The surface this binder covers runs along a helix of the target and spreads onto the neighbouring loops and strand edges. The target is an ERCC4 domain-containing protein from Lentisphaerae bacterium RIFOXYB12_FULL_65_16, and the binder is a helical minibinder of 83 residues.

Target sequence: MIVLIDNREQAPFTFARWPNIEVKPATLFSGDYSLPGLERSIALERKSLADLVTCLASERDRFEHELSRLAGLDFAAVLVEGDFRDLAAGHYRSKLNPRAAVASVAAFSVRHVPILFGGDRDGAELLCVELLAKYATNLVRRYGAAVQAVNRTPADTITATPANAG

Starting binder: SKEEERKRFLEESRKAFEKLSKNPELAKALVREFVSWAYLTELLKFGGELAEEMRPFVEKAEKADTVEERQALAKEFAEFLGQ

Predicted complex (target, then binder):
Amino acid sequence: MIVLIDNREQAPFTFARWPNIEVKPATLFSGDYSLPGLERSIALERKSLADLVTCLASERDRFEHELSRLAGLDFAAVLVEGDFRDLAAGHYRSKLNPRAAVASVAAFSVRHVPILFGGDRDGAELLCVELLAKYATNLVRRYGAAVQAVNRTPADTITATPANAG
Amino acid sequence: SKEEERKRFLEESRKAFEKLSKNPELAKALVREFVSWAYLTELLKFGGELAEEMRPFVEKAEKADTVEERQALAKEFAEFLGQ
């Protein structure tokens, strides 16, 4: 499976645990990871726990605009290289109130896209692979049914529009 | 067999794209997604032998802005699949 990695990703996953994954650089409209031909349909954003905390505190408006762009896709998520319990306990280098941090994660997840905690970098990488694979498999199944439906439609019904009268 | 399944997939795909090339509303709605679907099916189910040859069509589908461009692309892809 080919995984696209945005050129701006500073700490890209290597996917070393998956020898069947090939990575290719890309310029993505939103997010850090996507699939070829689906750059406007699926994107996953990677964040360290520290980056997430910064986004919830001093970079809040910028982060919400980023989440709003991600929400415009068919599926998107933020993948956090950290444990939700560490966020909730305030185990980070910021004065951001842990109750406010949890409330913001919940609010943004409801309003925009899910913020998923991988527990660590290896868990976030696993989530990245699983989400991309399941999205691709679901698309193959879903659109296979749509192709069958198009092929069952009589040609006169399809070509009966005024555009074919010429 | 797997080879028979792939031949059926290619023929059914070709038929669908021929229909899209003749229907502006369907082409507008489905060409991008159907090209991506064909690419992923070839890659994930059939070993990807045609995947590199399909990639330019995926890129064209992303850039096709008008109904006429989408209909033309559907026709071109149908012709490719028929080879």

Every structure here, and every gain, loss or draw in binding, is a computational estimate rather than a measurement. Each mutant is built from and compared with the reference, meaning the best design so far. Target residues are always marked as such, and all others belong to the binder.

Q: L26 rests against target I158, and Y39 against target P36. Is predicted binding up, down or flat after L26I and Y39A?

A: Down, by a lot. The mutant cannot be placed reliably on the target, so there are no new contacts to read. Alanine removes the ring that covered the proline, and isoleucine suits a helix less well than leucine. Either could matter.

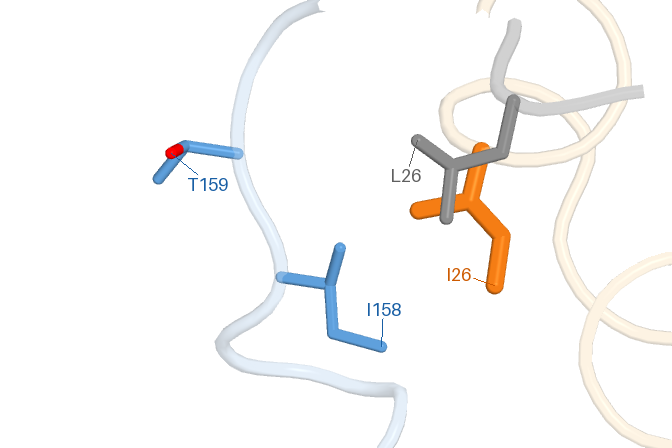
L26I near target I158 and T159, with the old side chain gray, the new one orange and target residues blue. Only one of the repeated predictions is pictured each time, with dashes for its possible hydrogen bonds; the text goes by what most predictions agree on, which may be fewer bonds.

Q: K19 hydrogen-bonds to the backbone of target V150, N151 and T153, V58 touches target G37, and E52 has no lasting contact. If K19L, E52P and V58T were made, would predicted binding suffer?

A: Yes, badly, and no dependable complex emerges. Leucine cannot replace lysine's hydrogen bonds where the target helix ends, and proline may disturb the binder's third helix.

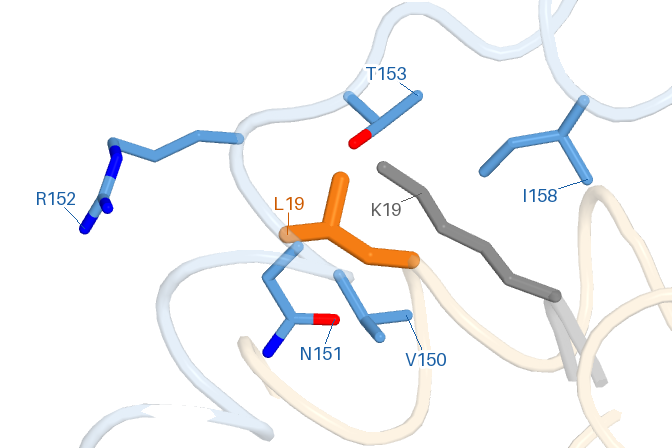
K19L laid onto the reference's pose, beside target V150, N151, T153 and I158.

Q: A29 makes no steady contact, E33 lies against target Y143, and R55 touches target P36 near the like-charged target K24. Is the mutant with A29G, E33P and R55F predicted to be affinity-enhancing, affinity-reducing or neutral?

A: Affinity-enhancing, and it becomes the reference. G29 stays clear, P33 keeps the tyrosine contact, and F55 nestles against target I2, K24 and P36. Trading charge repulsion for nonpolar contact is a plausible reason, though the mutations are not tested separately.

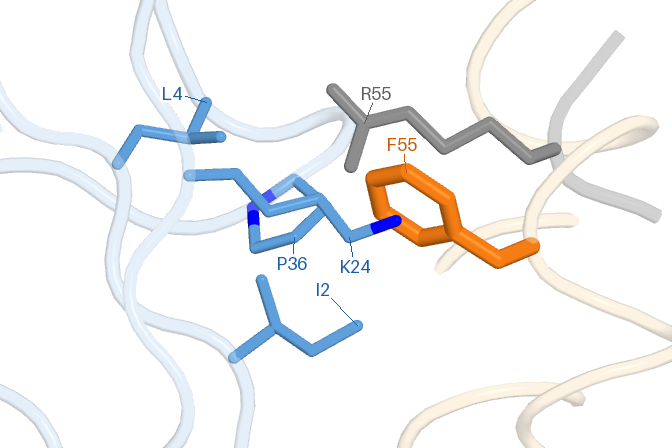
R55F among target I2, L4, K24 and P36.

Q: E12 and A16 make backbone hydrogen bonds with target N151, V58 touches target P36, and E62 sits by the like-charged target E39. Suppose someone swapped in E12Q, A16D, V58T and E62K. Would that be a predicted upgrade?

A: No, a steep downgrade, with no trustworthy pose. Any relief of repulsion by K62 is not enough. Aspartate may fit poorly so close to the target, and V58T, shared with an earlier loser, makes a nonpolar contact more polar.

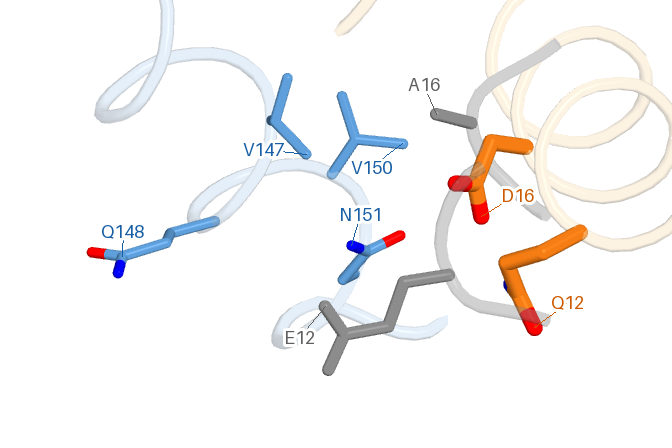
A16D and E12Q beside target V147, Q148, V150 and N151.

Q: K15 grazes target N151, F34 covers target Y143, A146, V147 and V150, L40 touches target A136, and F55 meets target I2, K24 and P36. Do K15E, F34L, L40A and F55L strengthen or weaken the modelled complex?

A: They weaken it. E15 settles against target N151, but L34 keeps only target Y143 and V147, L55 keeps only target P36, and A40 hardly reaches the surface. The smaller side chains probably leave too much nonpolar surface uncovered.

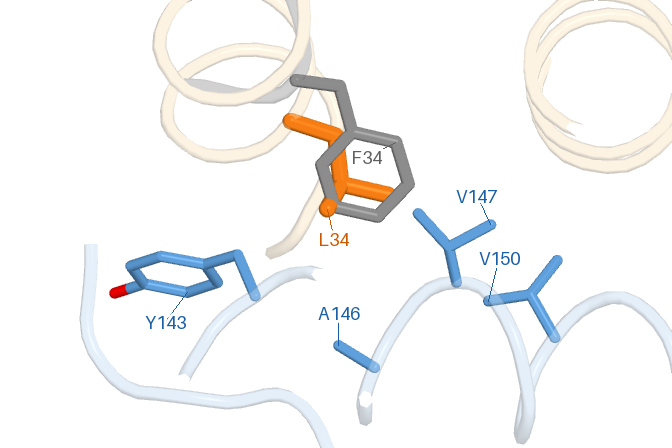
F34L against target Y143, A146, V147 and V150.

Q: K15 brushes target N151, R32 is near the like-charged target R40, and K45 has no regular partner. What is the computed verdict on K15E, R32K and K45P?

A: Detrimental. E15 again meets target N151, K32 and P45 make no lasting contact, and W37 loses its hydrogen bond to the backbone of target V140. Proline may distort the binder's second helix, although K15E is also common to both of these last mutants.

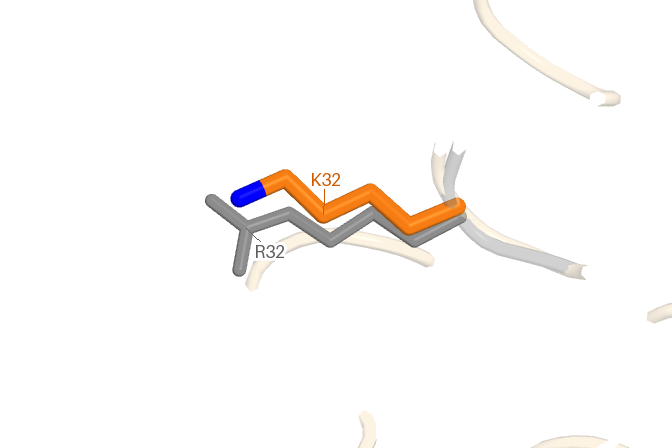
R32K with the old binder laid onto the new pose, and no target residue close enough to draw.

Q: W37 lies along target V140, Y143, G144 and V147, hydrogen-bonding to the first. E62 touches target E39, and K22 touches nothing steadily. Is predicted binding up, down or flat after K22H, W37F and E62Y?

A: Down. F37 shifts to target L38, L139 and Y143, Y62 stays by target E39, and H22 remains free. Phenylalanine lacks tryptophan's polar group, which may contribute, and new hydrogen bonds from E12 and S13 do not make up the loss.

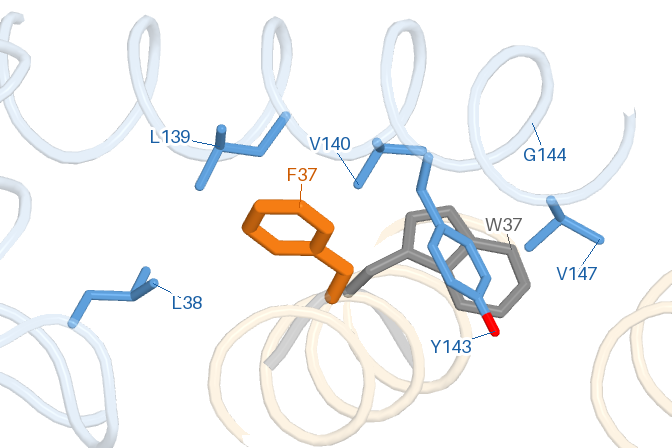
W37F among target L38, L139, V140, Y143, G144 and V147.

Q: K15 skims target N151, L43 skims target M1, and W37 holds its place on the target helix. If K15R, W37Y and L43E were made, would predicted binding suffer?

A: No, it would improve, and all three carry into the new reference. R15 remains marginal, while E43 hydrogen-bonds to the backbone of target M1, at the chain's start. Y37 meets target L139 and Y143, much as phenylalanine did, so the glutamate's bond is the more tempting explanation.

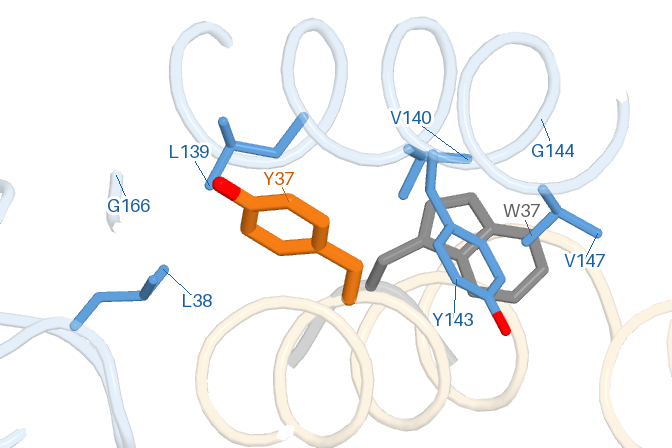
W37Y with target L38, L139, V140, Y143, G144 and V147.

Q: F9 touches target Y143, L30 grazes target V150, F34 spans target Y143, A146, V147 and V150, and Y37 meets target L139 and Y143. Would you class F9L, L30F, F34R and Y37L together as enhancing, reducing or neutral for predicted affinity?

A: Strongly reducing. L9 and L37 keep their partners, but F30 has none and R34 only skims target Y143 and V150. Putting a charge where a ring covered a nonpolar patch is the likeliest cost.

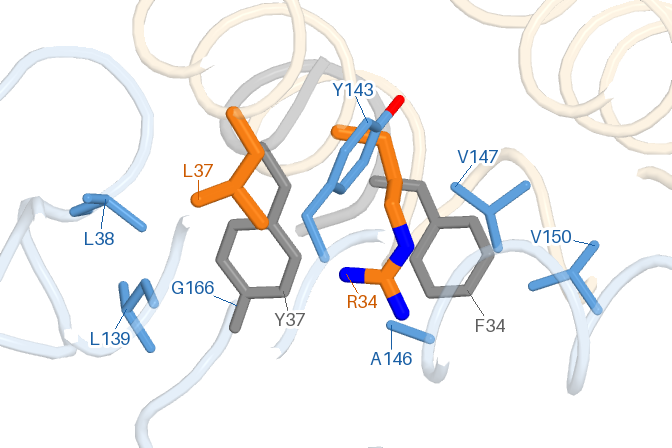
Y37L and F34R near target L139, Y143, A146, V147 and V150.

Q: S36 hydrogen-bonds to the backbone of target G37, and E49 has no steady contact. Suppose someone swapped in S36L and E49A. Would modelled binding get an upgrade?

A: Yes, and this is the new reference. L36 gives up the hydrogen bond and reaches target L38 and Y143, while A49 stays clear. L40 also gains target V140, though F34 loses target Y143. Bridging the target's loop and helix with a nonpolar side chain seems to be worth more than the bond.

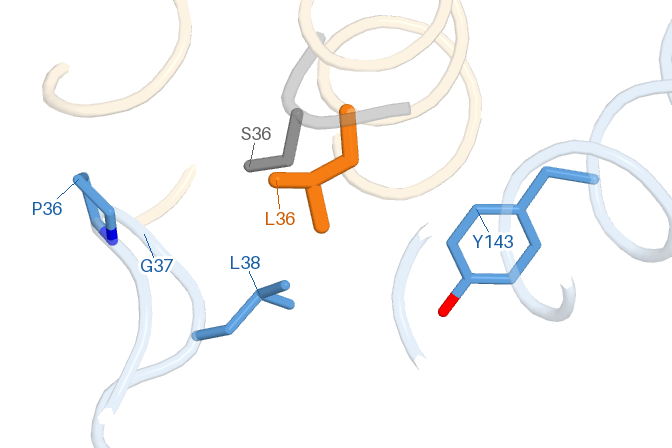
S36L beside target P36, G37, L38 and Y143.

Q: R15 brushes target N151, P33 touches target Y143, E43 hydrogen-bonds to the backbone of target I2, and F55 rests on target P36. Are R15K, P33E, E43L and F55R expected to strengthen or weaken the complex?

A: They weaken it greatly. K15 and E33 keep similar contacts, and R55 even forms a salt bridge with target E39, but L43 lets go of the target. All four restore starting residues, and the salt bridge apparently cannot pay for what is lost.

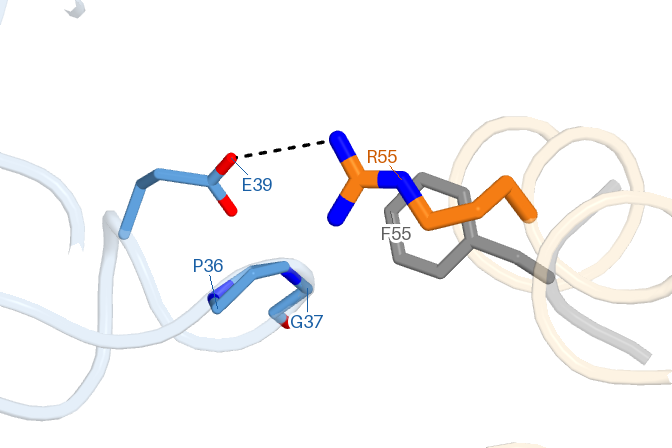
F55R near target P36, G37 and E39.

Q: K19 hydrogen-bonds to the backbone of target V150, N151 and T153, P33 meets target Y143, and F55 meets target P36. What is the predicted verdict on K19Q, P33A and F55Q?

A: Detrimental. A33 keeps its contact, but Q19 touches only target V150, without the hydrogen bonds, and Q55 merely grazes target I2 and P36. Glutamine probably lacks the reach and charge for one site and the nonpolar bulk for the other.

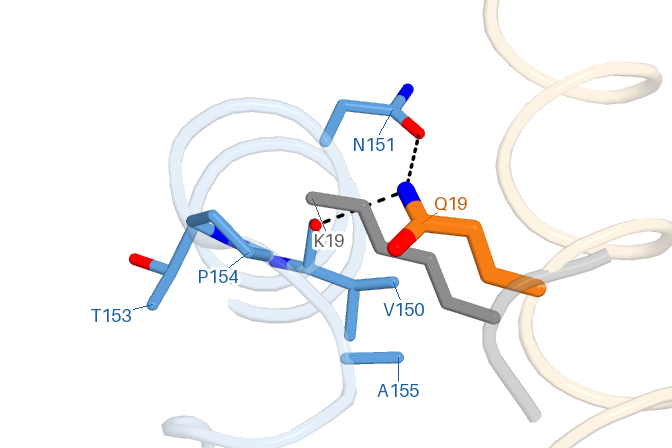
K19Q beside target V150, N151, T153, P154 and A155.

Q: E5, K45, L50 and A51 all lack steady contact with the target. Is predicted binding up, down or flat after E5R, K45Y, L50M and A51V?

A: Up, and the reference takes on all four. Y45 lightly touches target T137 and V140, V51 brushes target I2, and R5 and M50 stay away. Elsewhere, Y39 gains a hydrogen bond to the backbone of target P36. Such light direct contacts explain little, so the benefit may be indirect.

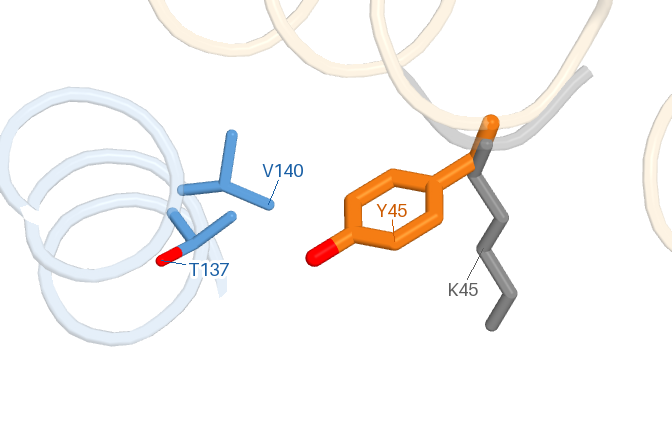
K45Y near target T137 and V140.

Q: F9, E18 and E53 have no lasting target partners in this reference. If F9M, E18L and E53K were made, would predicted binding suffer?

A: No, it would hold about steady, and the reference stays. None of the new side chains engages the target. Y39 loses its hold on target P36 without evident cost, suggesting that this contact is dispensable here.

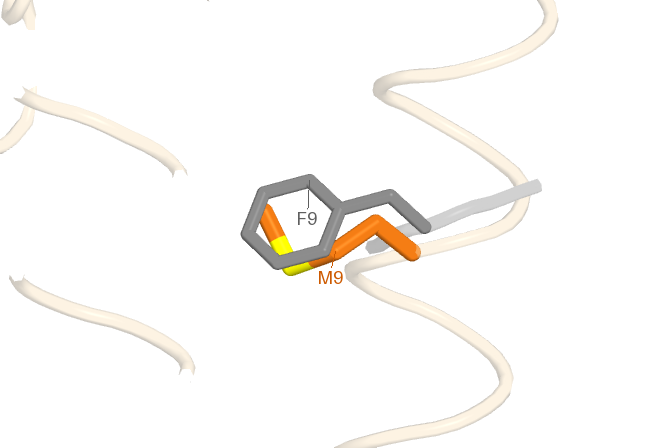
F9M, with no target residue close enough to draw.

Q: Y37 now lies along target V140, Y143, G144 and V147. E43 touches target M1 and hydrogen-bonds to the backbone of target I2, and Y45 skims target T137 and V140. Is the mutant with Y37W, E43L and Y45K predicted to be affinity-enhancing, affinity-reducing or neutral?

A: Sharply affinity-reducing. W37 covers the same residues, but L43 retains only target M1, K45 only grazes target V140, and E52 loses a salt bridge with target K24. This is another large drop involving E43L, which points to the lost hydrogen bond without isolating it.

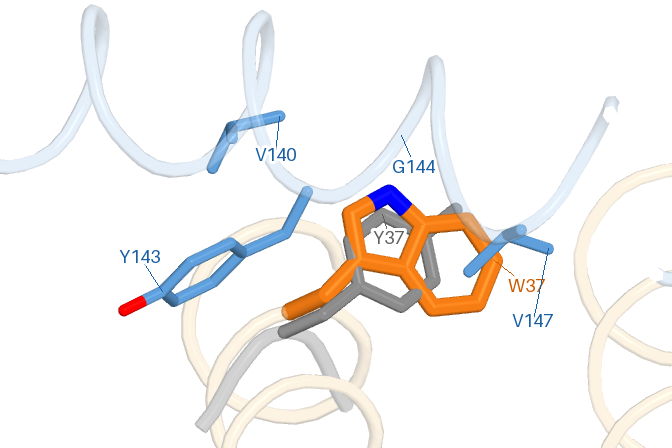
Y37W against target V140, Y143, G144 and V147.

Q: R15 grazes target N151, L40 sits among target L38, L139 and V140, and V58 grazes target G37. Suppose someone swapped in R15T, L40W and V58I. Would that be a predicted upgrade?

A: No, more of a wash, and the reference is unchanged. T15 and I58 touch their partners more firmly. W40 reaches target M1, L35, P36, L38 and A136 and hydrogen-bonds to the proline's backbone. Y39 loses its own bond there, so the gains may simply be offset.

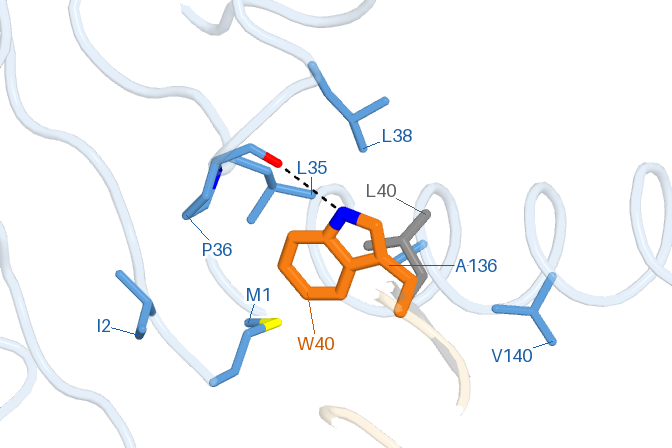
W40 from the L40W mutation among target M1, I2, L35, P36, L38, A136 and V140.

Q: N23 lightly touches target A155 and I158, and L44 sits against target M1, A136 and T137. Do N23Q and L44E strengthen or weaken the computed complex?

A: They weaken it severely, leaving no reliable pose. Placing a charge on a largely nonpolar patch looks costlier than lengthening a peripheral asparagine, though both could contribute.

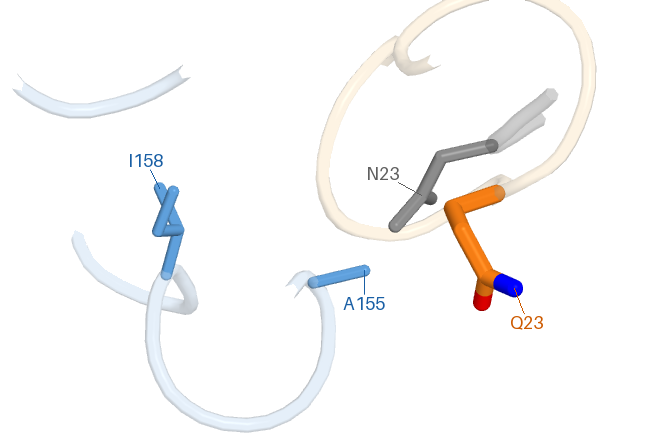
N23Q near target A155 and I158.

Q: R32 and E43 hydrogen-bond to the backbone of target G37 and I2, respectively. L44 meets target M1, A136 and T137, and F55 meets target I2 and P36. What is the modelled verdict on R32V, E43D, L44M and F55W?

A: Very detrimental, with no credible placement on the target. Valine cannot make arginine's hydrogen bond, aspartate may be too short, and methionine and tryptophan may fit their sites poorly. The causes cannot be separated.

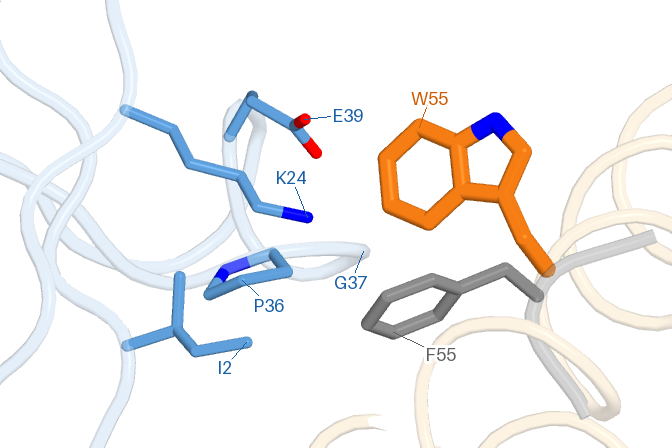
F55W near target I2, K24, P36, G37 and E39.

The best design overall is the reference that adds E5R, K45Y, L50M and A51V to the earlier A29G, E33P, R55F, K15R, W37Y, L43E, S36L and E49A. It is predicted to bind far better than the start, and its interface is modelled with confidence.

Final binder: SKEERRKRFLEESRRAFEKLSKNPELAKGLVRPFVLYAYLTEELYFGGAMVEEMFPFVEKAEKADTVEERQALAKEFAEFLGQ

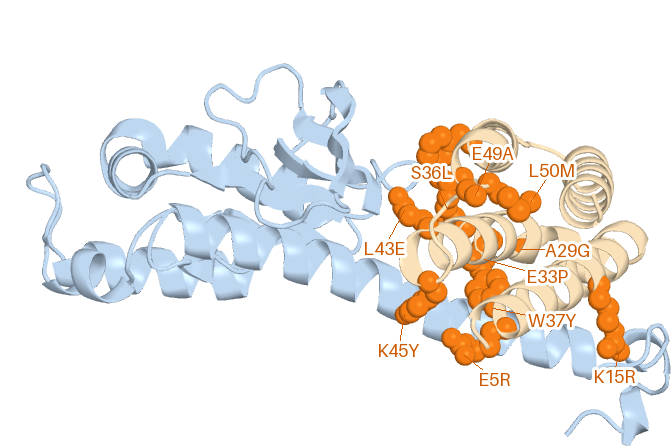
The final complex, with the target pale blue, the binder pale orange and side chains that differ from the start as orange spheres.

So what does this target want? The predictions favor broad nonpolar cover from the binder's second helix. That means phenylalanine at 34 over target A146, V147 and V150, tyrosine at 37 along target V140 to V147, and leucine at 36 between target L38 and Y143. Position 40 appears to need bulk, with leucine or tryptophan both workable, and leucine is preferred at 44. From the third helix, phenylalanine at 55 is favored against target I2 and P36.

Around that core, the predictions favor long charged side chains that reach exposed target backbone: lysine at 19 for target V150, N151 and T153, and glutamate at 43 for target I2. They argue against charges at 34 or 44, smaller side chains at 34, 40 or 55, and proline at 45 or 52. Because the mutations always come in groups, each preference is an inference from the pattern across mutants.